The target is C-type lectin domain family 4 member F-like from Cypriniformes, possibly just one domain of it: MVRELAANYSIVGERLSFYEAFTAQSLNCDMSLVSFHGKLYFFSSNKMDWSSSRAFCVSKGADLVTITSLTEQLFLASKIKDTYWIGLNDLDTEGLWVWVNNQTLNETGVLFWHGRDSEISEPDNWKEEDLTGENCALVNNYFNYLNNWFDSSCNSKRKFICEKKSFTSISDA

The starting design is an 80-residue helical minibinder: SNLSPEEQEELNERVLERMYPLAVAFADILEKNKAPNAYAIAQRVNEYLVEVKTTEDPEKVKQEMIAYQMEVLIKLAESQ

Predicted structure:
């Protein structure tokens, strides 16, 4: 199984120019709307505070992005060149980070804070060494492409990423 | 090299853009196969992505990332 996948990966690498041209052309034609693994993403051009950003996403039948996997994290990192709000916040309880879909960090099972251990320590016991007050999470690639989450005042104006389940995946099932 | 600093930076950015799809596809393979140490492996890949921005030889960095990824996949296959 994995050796066959490794052979397939080598083939993709050998065909890098074909893969790159296909993905780049698709992305360039639809810069603000991107589909990936059953989700539709919108990358805003406008800057808003976190609450306004969320309200905008909700008004379009979406919500701020919830990141649930390593693959999704790296995909989003590959699409950004600026700072974007994501759906992670501790507005209800200081130090307790919850996604807008009401999942905790433990429930999604991923942790990509900049300057933290990459290993998830415990459910509901997420450590908060430099996170204080009412904060919202954002992403940018200033330092690296994997651990690129930062906390910021929810009143700061940033671009934002909305997500919605893909219509083609859901409607045709 | 014969490139200006600006030309070198542009080349490095173009190579980085080609590396992204490989990093994403690799992460997908690791997750779907429940590879042990996937986060540590992903941190190593991230080091290549960071390195390529400032190197004089971005194609070499890309090839080193690919070689590392292939080594990981082969070891994962051997452990199955």
């Amino acid at each position: 199984m994995v050796r066959e996948l490794a052979a397939n990966y080598s083939i993709v690498g050998e065909r890098l120019s074909f893969y790159e041209a296909f993905t780049a052309q698709s992305l360039n034609c639809d810069m603000s709307l991107v589909s990936f693994h059953g989700k539709l993403y919108f990358f805003s051009s406008n800057k808003m505070d976190w609450s306004s950003s969320r309200a905008f996403c909700v008004s379009k039948g979406a919500d701020l992005v919830t990141i649930t996997s390593l693959t999704e994290q790296l995909f989003l990192a590959s699409k950004i060149k600026d700072t974007y709000w994501i759906g992670l916040n501790d507005l209800d309880t200081e130090g307790l980070w919850v996604w807008v879909n009401n999942q905790t960090l433990n429930e999604t099972g991923v942790l990509f804070w900049h300057g933290r251990d990459s290993e998830i320590s415990e459910p509901d016991n997420w450590k908060e060494e430099d996170l204080t007050g009412e904060n919202c999470a954002l992403v940018n690639n200033y330092f690296n492409y994997l651990n690129n989450w930062f906390d910021s005042s929810c009143n700061s104006k940033r671009k934002f990423i909305c997500e919605k389940k893909s219509f083609t995946s859901i409607s045709d099932a | 090299s014969n490139l200006s600093p600006e030309e070198q930076e542009e080349l490095n950015e173009r190579v980085l853009e080609r590396m992204y799809p490989l990093a994403v596809a690799f992460a997908d393979i690791l997750e779907k196969n429940k590879a042990p140490n996937a986060y540590a492996i992903a941190q190593r890949v991230n080091e290549y992505l960071v390195e390529v921005k400032t190197t004089e030889d971005p194609e070499k960095v890309k090839q080193e990332m690919i070689a590392y990824q292939m080594e990981v996949l082969i070891k994962l296959a051997e452990s199955q």

The site includes a helical stretch of the target bearing L70, T71, L74, F75 and S78, the strand residue F36, and loops carrying H37, K81, F112 and N144 to N147. The binder's first two helices lie against it. Every structure and outcome here is a computed prediction, and none comes from an assay. Each mutant is built from, and compared with, the best design so far, called the current lead.

What happens if the binder takes E31F, I66D and L73A together? E31 hydrogen-bonds to target T71 and the backbone of L70 and T71, L73 rests on target A6 and Y9, and I66 has no lasting contact. The mutant ranks far lower, and no reliable complex emerges. Phenylalanine cannot make glutamate's hydrogen bonds, a plausible cause, though the other mutations may contribute.

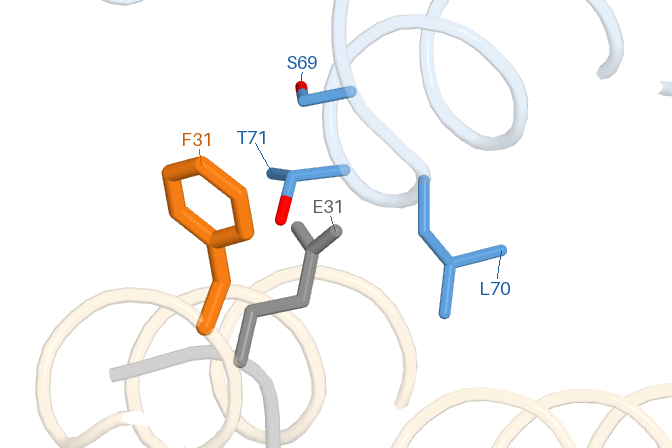
E31F beside target S69, L70 and T71, with the old side chain gray, the new one orange and target residues blue. These views use one predicted model apiece and draw its polar contacts as dashes; the text follows the consensus of the predictions, so the two can differ.

How about L11F, R18Q and Q43E? Binder L11 makes no steady contact, R18 touches target E20, and Q43 lies against target L146 while hydrogen-bonding to N147. Computed binding goes up, and all three mutations enter the current lead. F11 and Q18 stay clear of the target. E43 keeps L146 without the hydrogen bond, and binder A42 now reaches L146 too. These contacts do not clearly explain the gain or single out a mutation.

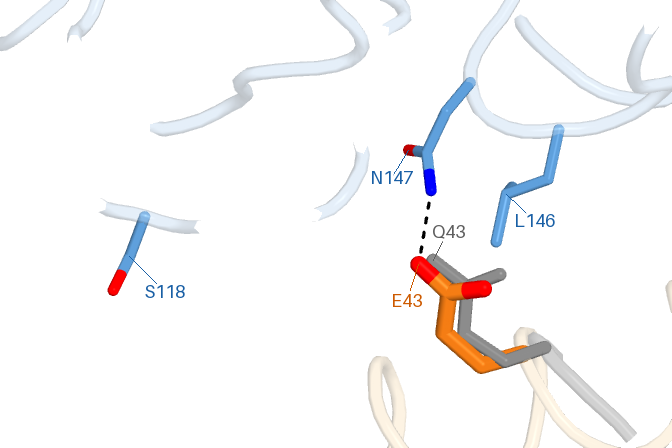
Q43E with target S118, L146 and N147.

What do L22N, A42I and L73F do? Binder A42 sits against target L70 and L146, while L73 contacts target Y9 and L22 only grazes it. This is a poorer predicted binder. I42 keeps both leucines, but N22 and F73 leave Y9, the binder shifts, and its A27 loses target L70. Extra bulk at 42 may push the helices out of place, although it is not tested alone.

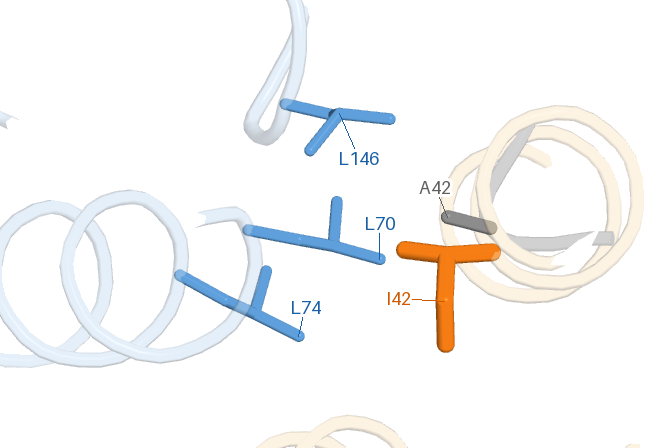
A42I among target L70, L74 and L146.

Does D28Q on its own make a difference? In helix 1, binder D28 lies against target H37 and T71, with a backbone hydrogen bond to T71. The mutation is predicted to destabilize the complex. Q28 retains that bond and adds one to H37, but no longer nestles against T71. The lost charge or the looser fit may outweigh the new bond.

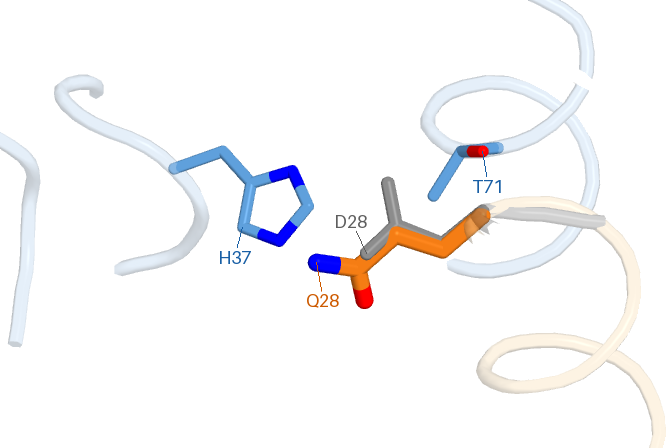
D28Q next to target H37 and T71.

Where do Q18N, Y20W and P21Y take the design? Binder Y20 rests on target S78 and Y145, P21 touches target L16, and Q18 has no stable partner. The mutant ranks about level, so the current lead stays. W20 adds target L74 and A77, while N18 and Y21 find no lasting contact. The binder also moves, separating its L16 from target Y145 and breaking the salt bridge from its E17 to target K81. Gains and losses may cancel.

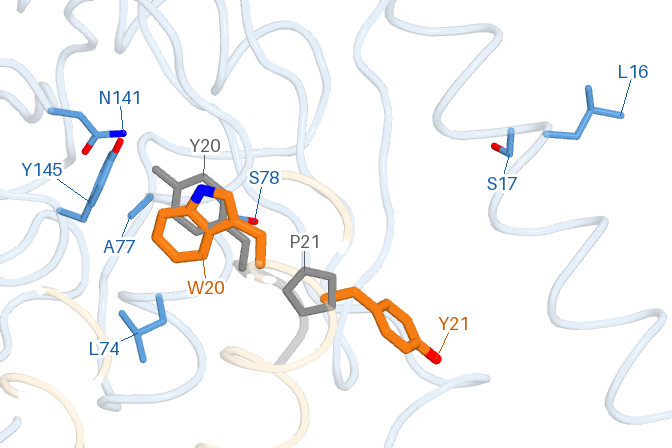
Y20W and P21Y with target L16, S17, L74, A77, S78, N141 and Y145.

What if the same tyrosine, lying on target S78 and Y145, becomes leucine through Y20L? The mutation is predicted to stabilize the complex, and this mutant becomes the current lead. L20 keeps both partners as the binder shifts, although a salt bridge between binder E13 and target K81 disappears. Leucine probably fills the space well enough while letting the helix settle more comfortably than the ring does.

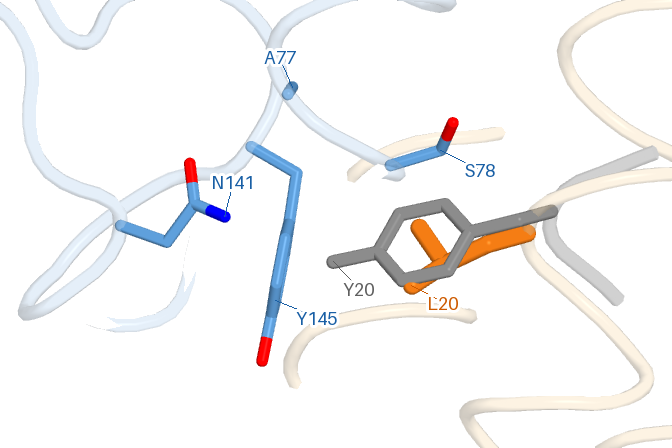
Y20L with target A77, S78, N141 and Y145.

How does the binder respond to A27G, E43L and L49I? A27 touches target L70 and makes a backbone hydrogen bond to T71, and L49 leans on target Y145. In the current lead, E43 contacts target L146 and also hydrogen-bonds to N147. Computed binding drops sharply, leaving no trustworthy pose. Glycine removes a methyl group and tends to loosen helices, and leucine cannot form the side-chain bond to N147. Either could matter, as could the altered branching at 49.

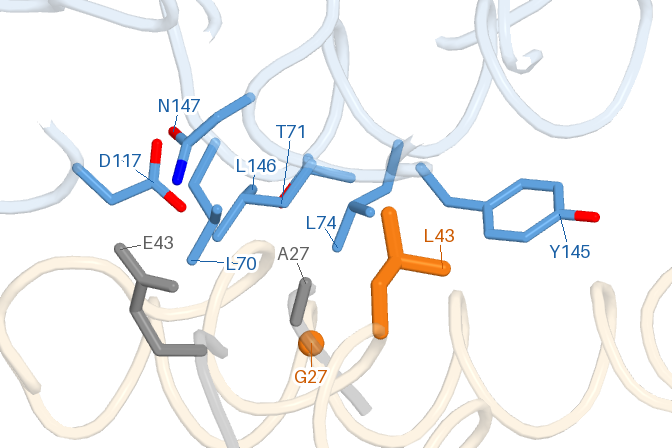
E43L and A27G, laid onto the current lead's pose, with target L70, T71, L74, D117, Y145, L146 and N147.

What comes of A23R, where the binder's alanine just brushes target L74? The mutant is a much poorer predicted binder. R23 lies along target L74 and Y145 and hydrogen-bonds to the Y145 backbone. However, binder L20 loses Y145, and binder A27 loses both L70 and T71. The long side chain seems to wedge helix 1 away from the target, so its own new contacts are a poor bargain.

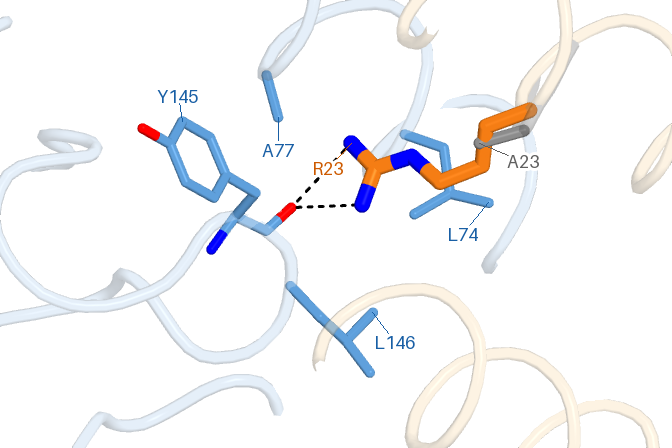
A23R among target L74, A77, Y145 and L146.

Binder L16 presses against target Y145, so what would L16Y do? It ranks far lower, and the binder cannot be placed with confidence. With no dependable contacts to inspect, one can only infer that a larger, stiffer, more polar side chain fits badly beside the target's ring.

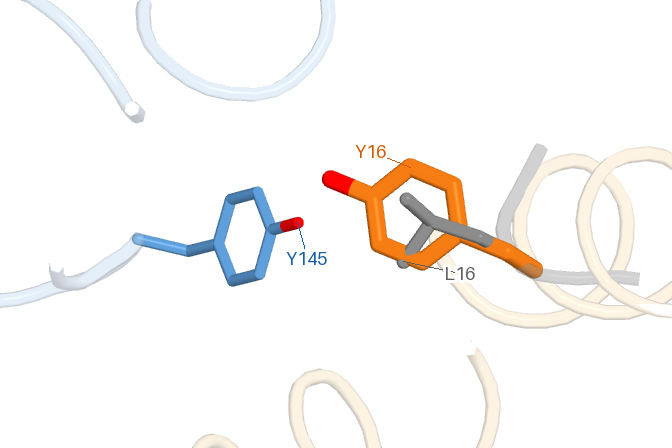
L16Y beside target Y145.

What is the effect of V24A, A42I and N46F? Binder V24 sits among target F36, L74 and F75, and A42 meets target L70 and L146. N46 touches target L146 and hydrogen-bonds to N144 and the backbone of Y145 and L146. The combination is predicted to destabilize the complex severely, and no convincing arrangement remains. Alanine may underfill the hydrophobic patch, while phenylalanine leaves the loop's polar groups without a partner. Their separate costs are unknown.

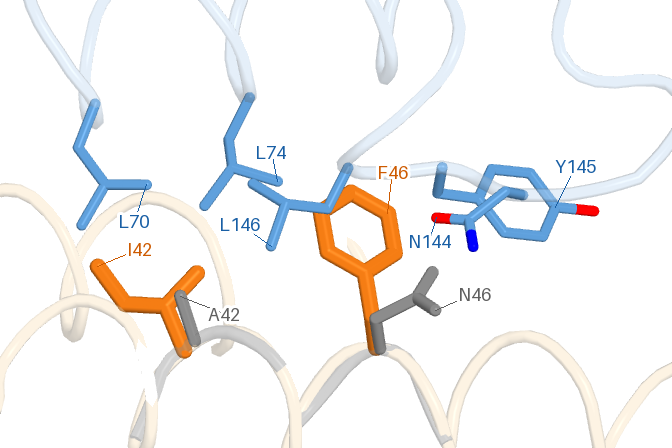
N46F and A42I, laid onto the current lead's pose, with target L70, L74, N144, Y145 and L146.

And D28E with N37D and A38L? Binder D28 now hydrogen-bonds to target H37 as well as contacting T71, N37 sits in a loop without a steady partner, and A38 skims target L70. Computed binding is essentially unchanged, and none is kept. E28 preserves the hydrogen bonds and L38 settles onto L70, but binder L20 loses target Y145 and binder A27 loses its bond to T71. Glutamate contacts the target much as glutamine did, hinting that charge matters at 28, though the accompanying mutations blur the comparison.

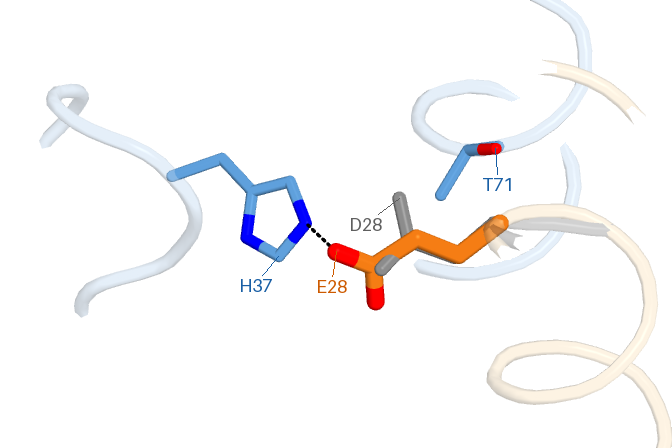
D28E next to target H37 and T71.

How do D28T, Y39S and N46F fare? Binder D28 bonds to target H37 and T71, and N46 to the target's N144 to L146 stretch. Y39 rests on target F112 and hydrogen-bonds to N147. The mutant ranks much lower, with no credible binding pose. Serine is probably too short to replace the tyrosine, and threonine lacks aspartate's charge. N46F again appears in a large predicted loss, but again in company.

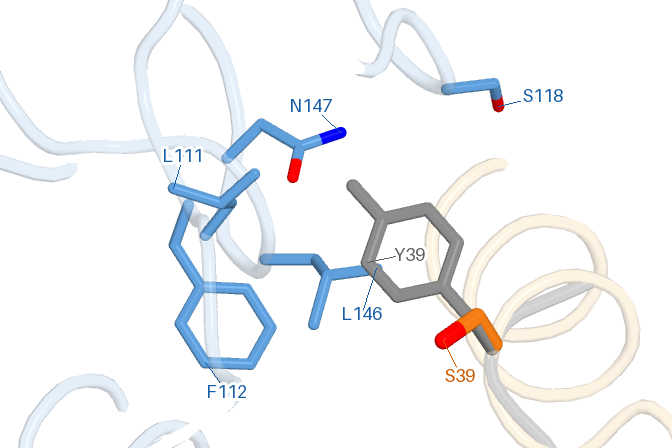
Y39S, laid onto the current lead's pose, with target L111, F112, S118, L146 and N147.

What does L20V bring to the binder position that meets target S78 and Y145? Computed binding goes down steeply, and the model finds no dependable complex. Valine is shorter than leucine and less suited to helices, so it may fail to span the gap. Leucine's advantage over tyrosine therefore seems to reflect shape and reach more than smallness.

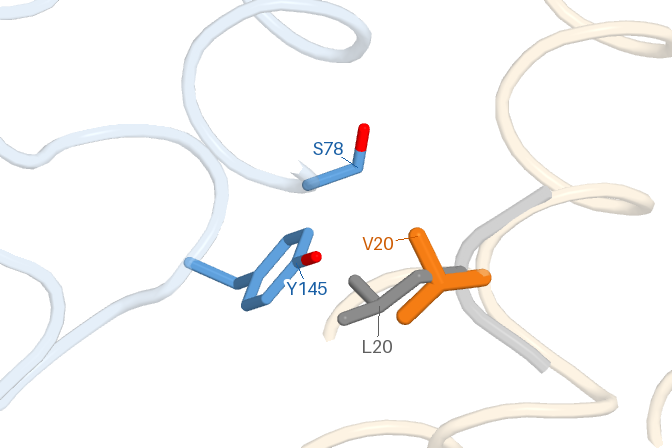
L20V with target S78 and Y145.

Does A38V matter, given that the binder's alanine only skims target L70? The mutant ranks about the same and is not carried forward. V38 makes similarly faint contact, suggesting that this position lies at the edge of the interface. The salt bridge from binder E13 to target K81 returns without evident benefit.

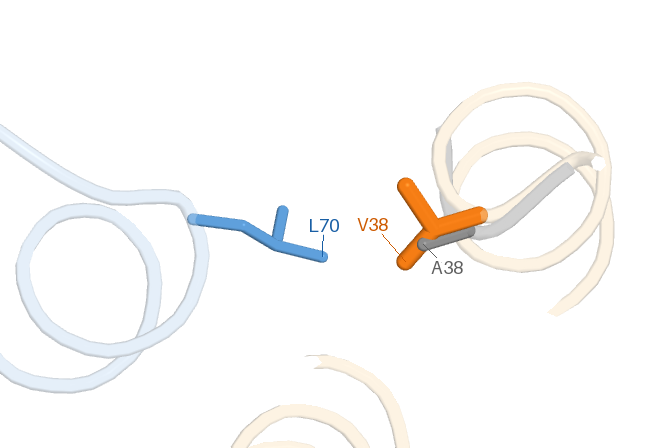
A38V near target L70.

What follows from L20Y, A27T and E43Y? Binder L20 contacts target S78 and Y145, A27 meets target L70 and T71, and E43 meets target L146 and N147. The result is a poorer predicted binder. Y20 keeps its partners, and Y43 keeps its own while adding target S118. T27 touches L70 and T71 without the backbone bond, and binder A42 loses L146. Undoing the favorable Y20L could account for the decline, so the other mutations are hard to judge.

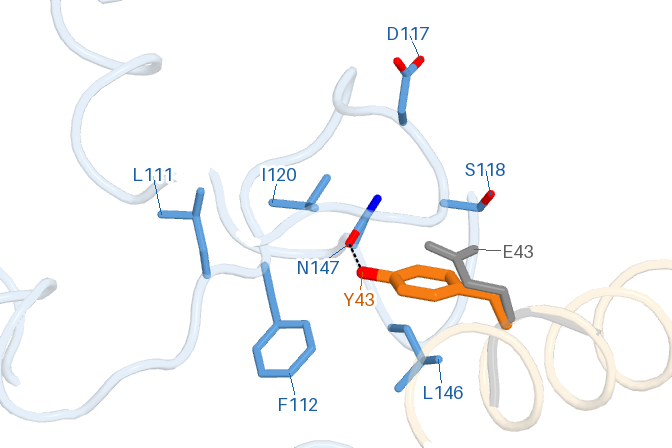
E43Y with target L111, F112, D117, S118, I120, L146 and N147, the current lead laid onto the mutant's pose.

What about E43D, L49Q and K53R in helix 2? Binder E43 engages target L146 and N147, while L49 and K53 both lie against target Y145. Computed binding holds steady, and the current lead remains. Q49 and R53 keep Y145, and R53 adds a hydrogen bond to the target's Y142 backbone. The shorter D43 only grazes target R116, L146 and N147, and binder N46 loses its bond to the L146 backbone. These effects may offset each other.

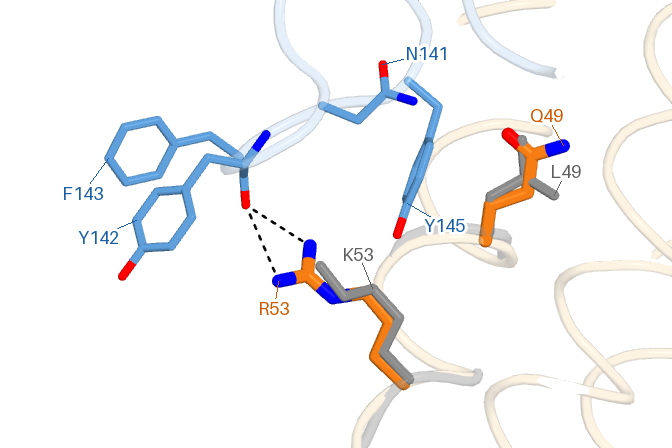
K53R and L49Q with target N141, Y142, F143 and Y145, the current lead laid onto the mutant's pose.

The best design overall carries L11F, R18Q, Y20L and Q43E. It ranks far higher than the start and has a confidently predicted interface: SNLSPEEQEEFNERVLEQMLPLAVAFADILEKNKAPNAYAIAERVNEYLVEVKTTEDPEKVKQEMIAYQMEVLIKLAESQ

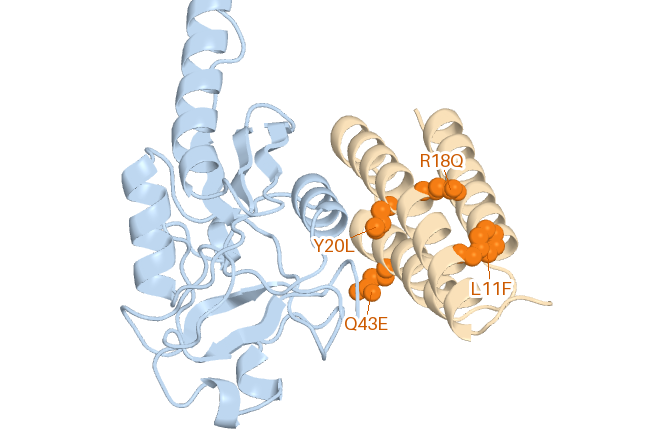
The final complex, target pale blue and binder pale orange, with side chains that differ from the start as orange spheres.

What, then, does this target want? The clearest predictions, from single mutations, favor leucine at binder positions 16 and 20 against target Y145, a small residue at 23 near target L74, and aspartate over glutamine at 28 beside target H37 and T71. They argue against tyrosine at 16, tyrosine or valine at 20, and arginine at 23.

Combined mutations give less certain support for keeping binder V24 in the target's F36, L74 and F75 patch, and alanines at 27 and 42 against target L70. They likewise favor hydrogen-bonding side chains at binder 31, facing target L70 and T71, and at 39, 43 and 46, facing the target's N144 to N147 loop. Binder positions 38, 49 and 53 appear more forgiving. Throughout, the predictions favor a close fit of both helices over new contacts that displace existing ones.